# Tuning an antibody against a Gallibacterium tail protein

The target was a tail protein from Gallibacterium, or possibly one domain of it.

Target sequence: MTKVKTDNQKTVTLTTKIKRGENTITDIVINKPNVFALKGLKLVDVLNVDVDAITKLLPRVTSPALTEMEIKSLDIVDFTELATSVITFFIKPDQLETA

The binder was an antibody Fv, numbered here sequentially along each chain rather than by an antibody scheme.

Starting design: VH: EVQLQQSGPELVKPGASVKMSCKASGYDFTLWIMHWVKQKPGQGLEWIGYIFALEDAIKYNEKFKGKATLTSDKSSSTAYMELSSLTSEDSAVYYCARGPPFAYWGQGTLVTVSA VL: DIVMTQSPATLSVTPGDRVSLSCRASQSIDFHLHWYRQKSHESPRLLIKYISKSASGIPSRFSGSGSGSDFTLSINSVEPEDVGVYYCQNTYNGPVTFGSGTKLEIK

Computed backbone of the complex, before any changes:
């Protein structure tokens, strides 16, 4: 069985939907960050879940790509779920706790 | 499995220095932030600072600047803290912890400063 | 420095009781609030991260709530092994700070 979440992707279901005109976004796919996704960012800020750093990182790694305005408007539970989910790509596969 | 193994207890005289270690295993030491925390007997927790080896980032609680020095050795996955000019106020258990959040803690190093 | 104020200082309870522990920050810390339990002669253990997210392996009787600067840890049915000191922690920008702790005792 293939686990998409543990290899290159993880899906997060938002508790508060995002609206784009007629469309509603409830599921966000987070893609494993590459070197370009981290451009201009310090990893220490990402690991500290710094709001500005996470807000710049998430547009580069989400499908559909979220805008910074959408990210700033997220419910706190959804924001922290997205942030901690992207951070899981920086740990070894057998670890049980994320930052 | 993530483990943080700290060096053993230290009995030291006032005015001396002590250097303690925190050896990490079960994860990539350089990709995570290592924090240090002080706890005097019967008291609460006090943050000392952190070191992040990948970016050579070090941050101190202002209260501990000049008292604590944080270093690391990437090849041995070990973080170090040196305490200088020891006084009785430095007698405490010192923890290393990986975070935030601090999900993994070392077992603590007891430092006793006694004349 | 952001001061974290915990109340009560000591809480004596009977097994099965529902309890709430309060933690207040001197200014907003957004969602950077975590809870730990420390048993006698042990390292602290993470219970709740980012206000309300349960840490791995933590019993469901523990829950966190709050926002901004006012936070609560709830234990919906206290068990004897819950004895210890509970600390809230701020990791928002600047120095990390801990509350002074709430000691939970079984009576």
């Amino acid at each position: 069985m293939t686990k998409v979440k543990t290899d290159n992707q993880k899906t997060v279901t938002l508790t508060t939907k995002i609206k784009r005109g007629e469309n509603t976004i409830t599921d966000i796919v987070i893609n494993k960050p590459n070197v370009f996704a981290l451009k201009g960012l310090k990893l220490v800020d990402v690991l500290n879940v710094d709001v500005d750093a996470i807000t710049k990182l998430l547009p580069r790694v989400t499908s559909p790509a979220l805008t910074e305005m959408e990210i700033k408007s997220l419910d706190i539970v959804d924001f922290t779920e997205l942030a901690t989910s992207v951070i899981t790509f920086f740990i070894k596969p057998d670890q049980l706790e994320t930052a | 499995e993530v483990q943080l193994q700290q060096s053993g207890p230290e009995l030291v005289k006032p005015g001396a220095s002590v250097k303690m270690s925190c050896k990490a295993s079960g994860y990539d030491f350089t990709l995570w932030i290592m924090h240090w925390v002080k706890q005097k007997p019967g008291q609460g927790l006090e943050w000392i600072g952190y070191i992040f080896a990948l970016e050579d980032a070090i941050k101190y609680n202002e209260k501990f600047k000049g008292k604590a020095t944080l270093t690391s050795d990437k090849s041995s996955s070990t973080a170090y803290m040196e305490l200088s000019s020891l006084t009785s106020e430095d007698s405490a258990v010192y923890y290393c912890a990986r975070g935030p959040p601090f999900a993994y803690w070392g077992q603590g190093t007891l430092v006793t400063v006694s004349a | 420095d952001i001061v974290m104020t915990q109340s009560p200082a000591t809480l004596s309870v009977t097994p099965g009781d529902r309890v709430s522990l309060s933690c207040r920050a001197s200014q907003s810390i957004d969602f950077h609030l975590h809870w730990y339990r420390q048993k006698s002669h042990e390292s602290p253990r993470l219970l709740i991260k980012y206000i309300s997210k349960s840490a791995s392996g933590i019993p469901s009787r523990f829950s966190g709530s709050g926002s901004g600067s006012d936070f609560t840890l709830s234990i919906n049915s206290v068990e004897p092994e819950d004895v210890g000191v509970y600390y809230c922690q701020n990791t928002y920008n600047g120095p990390v700070t801990f509350g002074s702790g709430t000691k939970l005792e079984i009576k």

The site combined a greasy patch around target Leu43, Val44 and Leu47, another around Val49, Val51, Ile76 and Phe79, and a polar C-terminal stretch. All structures and effects below were computed, and none was confirmed by experiment. Each mutant was compared with the parent, the best design up to that point.

## Light-chain CDR1 and the Val49 patch

Changing light-chain Phe31 to Ile and His32 to Gly was predicted to lower affinity. The phenylalanine had spread across target Val49, Val51, Ile76, Phe79 and Thr80, whereas isoleucine missed Val51 and Thr80. Glycine gave up the histidine's packing on Val49. Thinner coverage probably outweighed new contacts elsewhere, and the parent stayed.

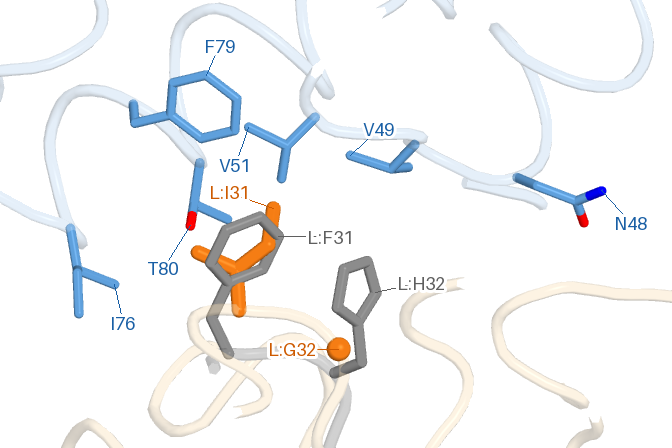
Light-chain Phe31 to Ile and His32 to Gly near target Val49, Val51 and Phe79, with old side chains gray, new ones orange and target residues blue. Each close-up shows one of several predicted models, with close polar atoms joined by dashes; the description keeps to bonds found in a majority of the models.

## The heavy chain around Leu43 and Val44

Next came heavy-chain Trp32 to Thr, Tyr50 to Phe and Glu55 to Leu, and the predicted hold was far looser. Trp32 had lain against target Leu47, Ile87, Phe90 and Ile91, and Tyr50 against Val44. Glu55 had hydrogen-bonded to the backbone of Leu43 and Val44, which a leucine side chain cannot do. The mutant could not be placed reliably, leaving its contacts unknown.

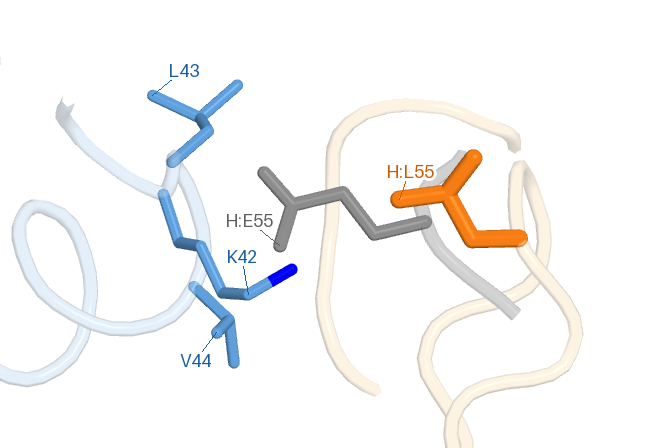
Heavy-chain Glu55 to Leu, overlaid on the parent's pose beside target Lys42, Leu43 and Val44.

With heavy-chain Glu55 to Trp and Pro101 to Val, the modelled grip was much worse. No dependable pose emerged. Tryptophan lacks the carboxylate that suited the target backbone, while replacing the proline, which had touched target Ala99, may have loosened CDR3.

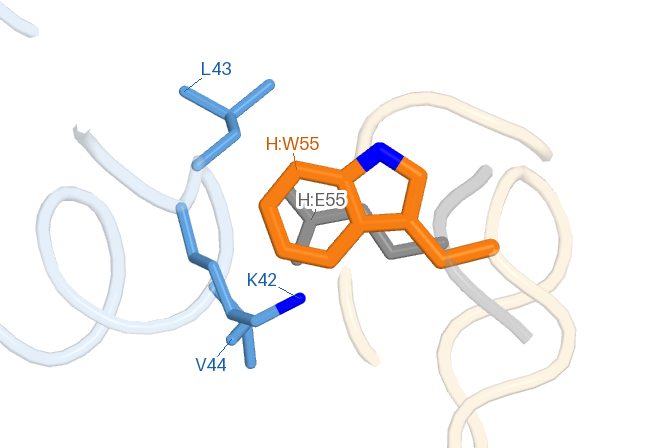
Heavy-chain Glu55 to Trp, superimposed on the parent's pose near target Lys42, Leu43 and Val44.

Heavy-chain Ile33 to Leu with Leu54 to Tyr greatly weakened predicted binding. Ile33 had packed against target Val44 and Leu47, while Leu54 only grazed Leu43. Leucine branches differently from isoleucine and may have fitted poorly, but the binding geometry was too uncertain to tell.

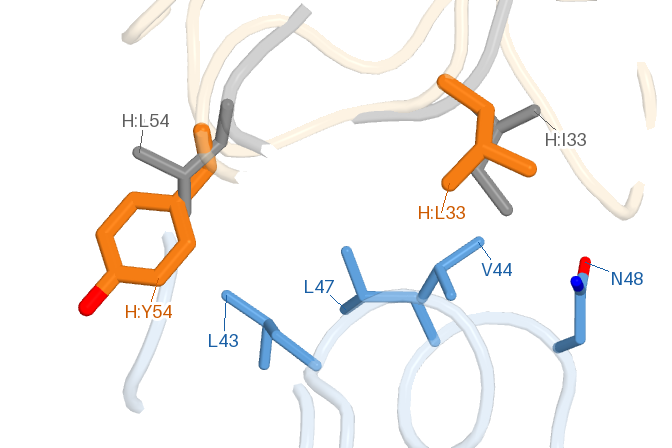
Heavy-chain Ile33 to Leu and Leu54 to Tyr beside target Leu43, Val44 and Leu47.

Heavy-chain Leu31 to Tyr plus Glu55 to Met came out as strongly affinity-lowering in the prediction, again without a trustworthy pose. Leu31 had only brushed target Leu43, Leu47 and Phe90. Losing the glutamate's hydrogen bonds was the recurring suspect, though crowding by tyrosine was also possible.

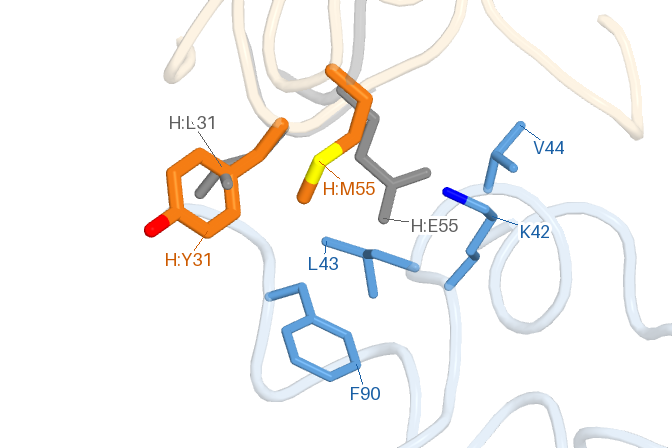
Heavy-chain Glu55 to Met and Leu31 to Tyr, laid on the parent's pose near target Leu43, Val44 and Phe90.

## Around the C-terminal stretch and the Phe79 helix

Another mutant paired heavy-chain Tyr104 to Phe with light-chain Phe31 to Ser, and its computed hold was far looser. The pair removed a hydroxyl suited to bonding with the target's Glu97 backbone and put a small polar residue against the Val49 patch. Either could explain the lack of a settled pose.

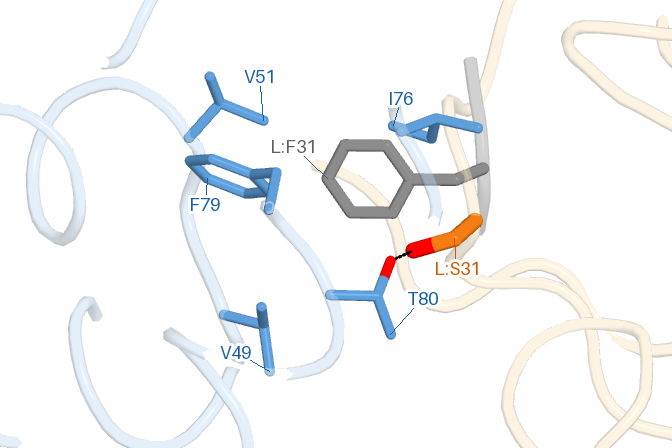
Light-chain Phe31 to Ser facing target Val49, Ile76 and Phe79.

With heavy-chain Gly26 to Thr and light-chain Asp30 to Glu, the binder was predicted to grip better, and this mutant became the parent. The contacts did not explain the gain. Threonine made no lasting contact where glycine had skimmed target Lys92 and Gln95, and the longer glutamate only just reached Val51. Heavy-chain Trp32 even lost its packing on Leu47 and Ile87.

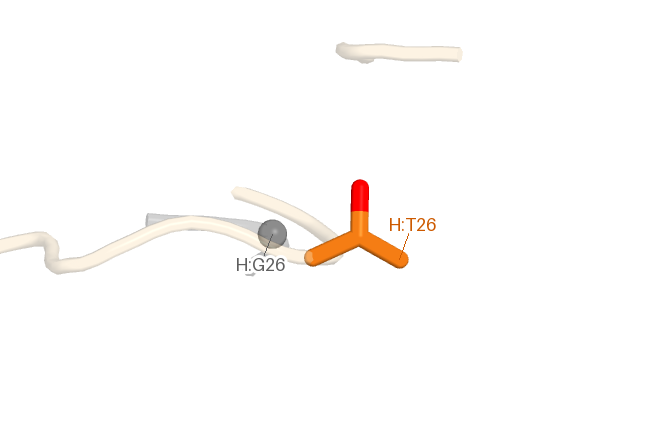
Heavy-chain Gly26 to Thr, with no target residue near enough to draw.

Returning heavy-chain Thr26 to Gly while changing light-chain Phe31 to Pro weakened modelled binding. Of the patch that phenylalanine had covered, proline kept only target Ile76. New hydrogen bonds, from the Gly26 backbone to target Gln95 and from light-chain His32 to the Val49 backbone, apparently could not compensate.

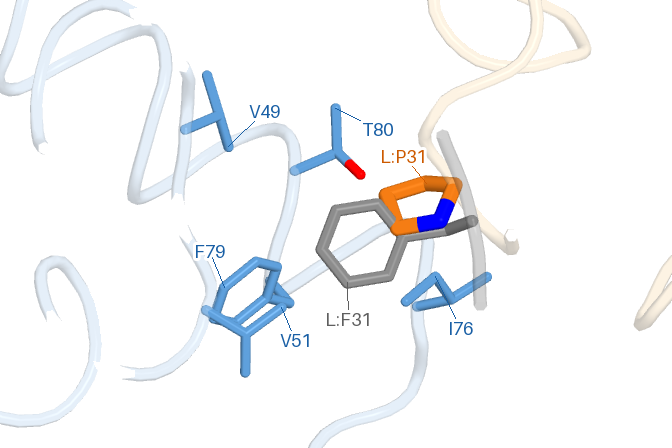
Light-chain Phe31 to Pro near target Val49, Ile76 and Phe79.

## The two hydrophobic patches

Heavy-chain Tyr50 to Arg with Phe52 to Glu was predicted to cut affinity sharply. Both rings had rested on target Val44, and Phe52 also covered Leu43 and Leu47. The mutant had no convincing pose, plausibly because burying charges against hydrocarbon strips them of water and offers little in return.

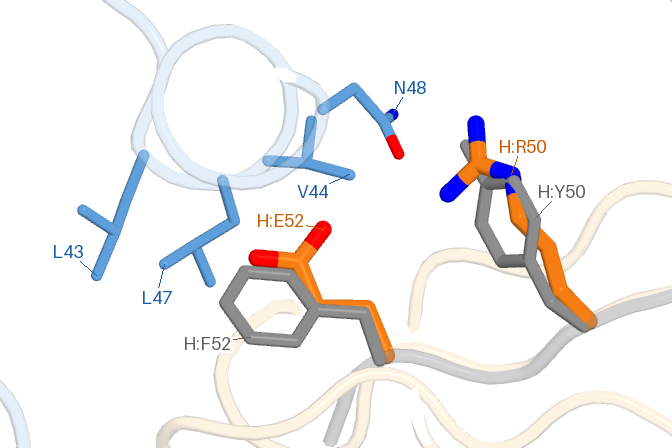
Heavy-chain Phe52 to Glu and Tyr50 to Arg, overlaid on the parent's pose at target Leu43, Val44 and Leu47.

After heavy-chain Phe52 to Ile and light-chain His32 to Arg, the expected hold was much looser. Isoleucine stayed hydrophobic but lacked the ring's broad face, and arginine brought a long, charged side chain to target Val49, where histidine had packed. With the placement unresolved, either change could have been responsible.

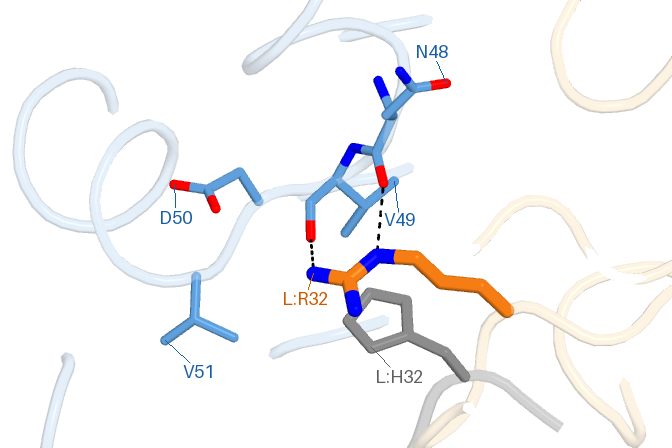
Light-chain His32 to Arg beside target Asn48, Val49 and Asp50.

With heavy-chain Leu31 to Met and light-chain Pro95 to Leu, the predicted grip improved, and both changes were carried forward. Leu31 had by now been packing on target Phe90, and the longer, flexible methionine reached Leu43 as well. That may have helped, although light-chain position 95, which had no stable target contact before or after, could have acted indirectly.

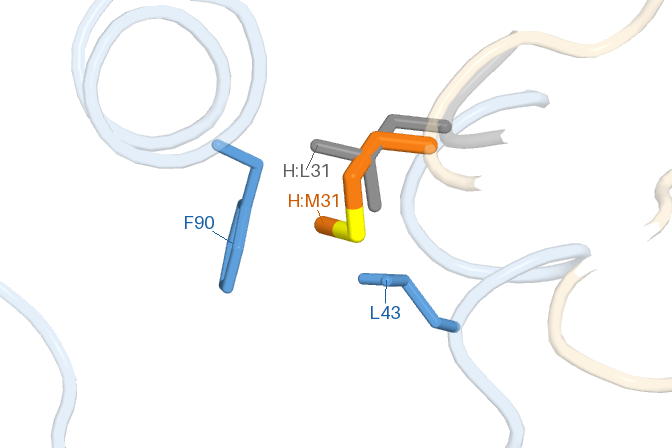
Heavy-chain Leu31 to Met with target Leu43 and Phe90.

Heavy-chain Trp32 to Gly together with light-chain Phe31 to Leu strengthened computed binding, giving a new parent. The tryptophan had come to do little more than graze target Ile91, and glycine just brushed Gln95. Leucine lost Val51 but kept Val49, Ile76, Phe79 and Thr80. Light-chain Lys53 lost contacts, but heavy-chain Asp28 and Pro101 gained packing on target Lys92 and Thr98, and Arg98 hydrogen-bonded to Gln95. Removing the bulky ring may have let the C-terminal stretch settle closer.

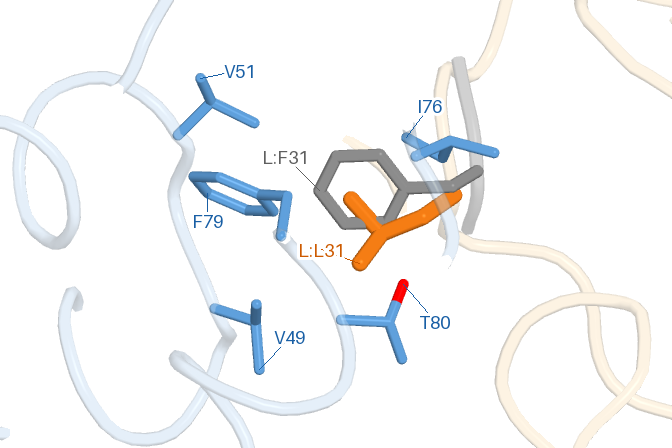
Light-chain Phe31 to Leu against target Val49, Ile76, Phe79 and Thr80.

## Heavy-chain CDR3 and the CDR2 loops

The combination of heavy-chain Glu55 to Lys, Pro101 to His and Tyr104 to Arg was modelled as severely affinity-lowering. It reversed the charge facing the target's Leu43 and Val44 backbone and replaced the proline packed on Thr98. It also removed Tyr104, by then hydrogen-bonded to the backbone of target Asp94, Leu96 and Glu97. No firm pose resulted, so added positive charge seemed a poor substitute, even beside acidic residues.

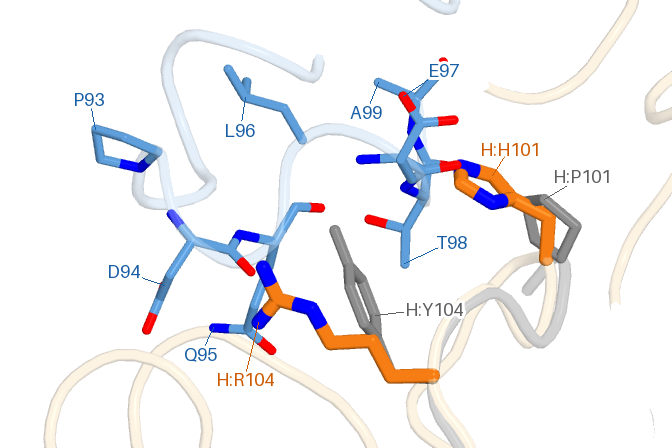
Heavy-chain Tyr104 to Arg and Pro101 to His, superimposed on the parent's pose along target Asp94, Glu97 and Thr98.

Heavy-chain Tyr50 to Leu, with light-chain Leu31 to Ile and Tyr50 to Ile, left the predicted hold far looser. The heavy-chain tyrosine had covered target Val44, the light-chain tyrosine Val49, Thr80 and Thr84, and Leu31 the adjoining patch. All the replacements were hydrophobic, yet the pose was unreliable, suggesting that shape mattered too.

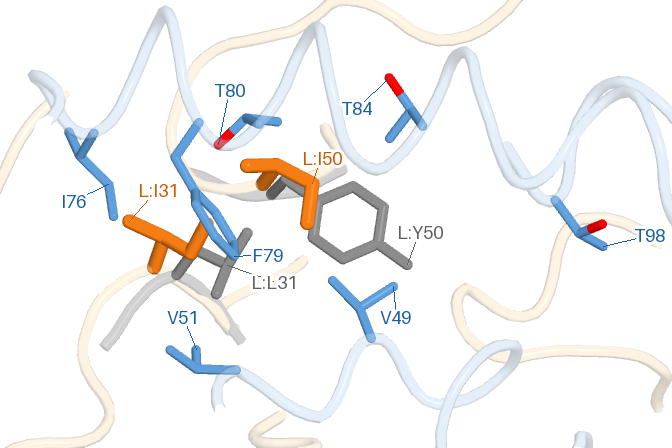
Light-chain Leu31 to Ile and Tyr50 to Ile, laid on the parent's pose near target Val49, Phe79 and Thr84.

## The edges of the patches

With heavy-chain Leu54 to Tyr and light-chain Glu30 to Phe and Tyr92 to Lys, the binder was expected to grip better, and the mutant took over as parent. Tyr54 packed on target Leu43, which leucine had hardly reached. Phe30 extended the glutamate's contact with Val51 to Ile76 and Phe79, while light-chain position 92 stayed clear of the target. The rings probably buried more greasy surface, though neither was tested alone. Tyr54's presence here also made Ile33 to Leu the likelier cause of their earlier joint setback.

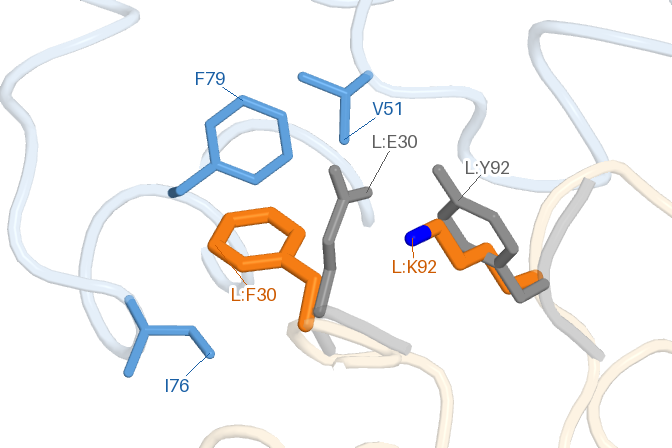
Light-chain Glu30 to Phe and Tyr92 to Lys, with target Val51, Ile76 and Phe79.

## Along Asp94 to Glu97, and at Val44

Heavy-chain Tyr27 to Arg with light-chain Lys49 to Asn weakened predicted binding. Arginine formed a salt bridge with target Asp94 but lost the tyrosine's packing on Lys92 and Asp94 and its backbone hydrogen bond. The short, neutral asparagine lost the lysine's salt bridge to Glu97 and its bonds to the Glu97 and Ala99 backbone. Heavy-chain Val2 and Asp28 shed contacts too, so the new charge pair apparently did not repay the disruption.

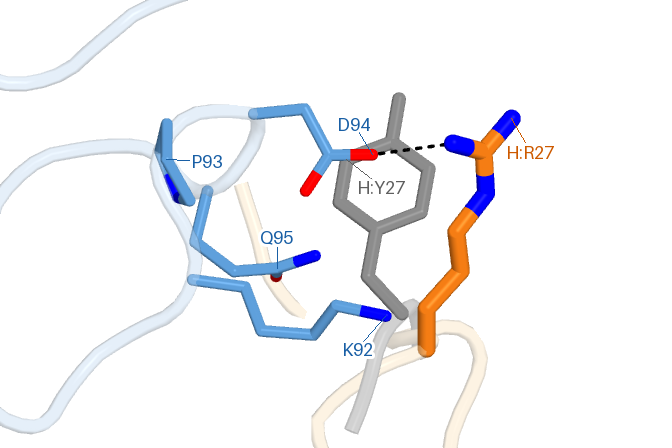
Heavy-chain Tyr27 to Arg beside target Lys92, Asp94 and Gln95.

Heavy-chain Tyr50 to Trp, Gly99 to Ser and Ala103 to Leu made a mutant with lower predicted affinity. Tryptophan still packed only on target Val44. Serine lost glycine's faint touch on Thr98, and leucine lost alanine's packing on Glu97. Heavy-chain Pro100 gained contact with Leu47 and Ile87, but Val2 and Thr26 let go of Asp94, hinting that the larger side chains displaced the C-terminal stretch.

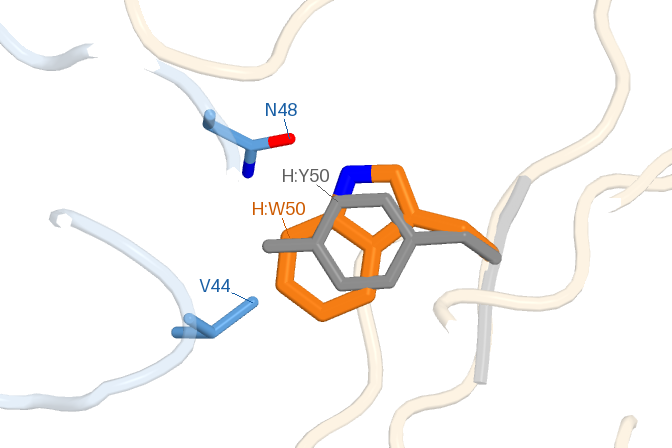
Heavy-chain Tyr50 to Trp near target Val44 and Asn48.

## What the target wanted

The best design was the mutant that introduced heavy-chain Tyr54 and light-chain Phe30 and Lys92. It inherited heavy-chain Thr26, Met31 and Gly32 and light-chain Leu31 and Leu95. It was predicted to bind far better than the start, with a confidently modelled interface.

Final design: VH: EVQLQQSGPELVKPGASVKMSCKASTYDFTMGIMHWVKQKPGQGLEWIGYIFAYEDAIKYNEKFKGKATLTSDKSSSTAYMELSSLTSEDSAVYYCARGPPFAYWGQGTLVTVSA VL: DIVMTQSPATLSVTPGDRVSLSCRASQSIFLHLHWYRQKSHESPRLLIKYISKSASGIPSRFSGSGSGSDFTLSINSVEPEDVGVYYCQNTKNGLVTFGSGTKLEIK

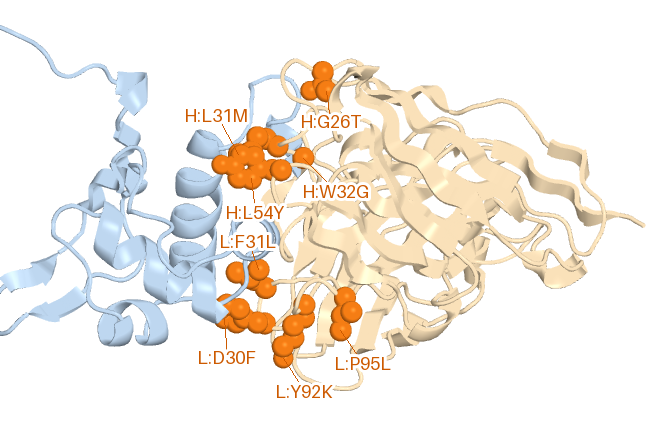
The final complex, with the target pale blue, the binder pale orange and side chains that differ from the start as orange spheres.

The predictions favored well-fitted hydrophobic cover on both patches. Around target Leu43, Val44 and Leu47, that meant heavy-chain Met31 and Ile33 and aromatic rings at 50, 52 and 54, with Glu55 bonding to the backbone. From target Val49 to the Phe79 helix, it meant light-chain Phe30, Leu31, His32 and Tyr50, with Lys53 pairing with Glu81.

The target's C-terminal stretch favored hydrogen-bonding partners, namely heavy-chain residues 26 to 28, Arg98 and Tyr104, plus positively charged light-chain Lys49 at Glu97. Small residues at heavy-chain 32, 99 and 103 seemed to leave it room.

The predictions disfavored replacing heavy-chain Glu55, putting charge or smaller side chains at heavy-chain 50 and 52, and using Ile, Ser or Pro at light-chain 31. Since every mutant combined changes, these preferences remained inferences.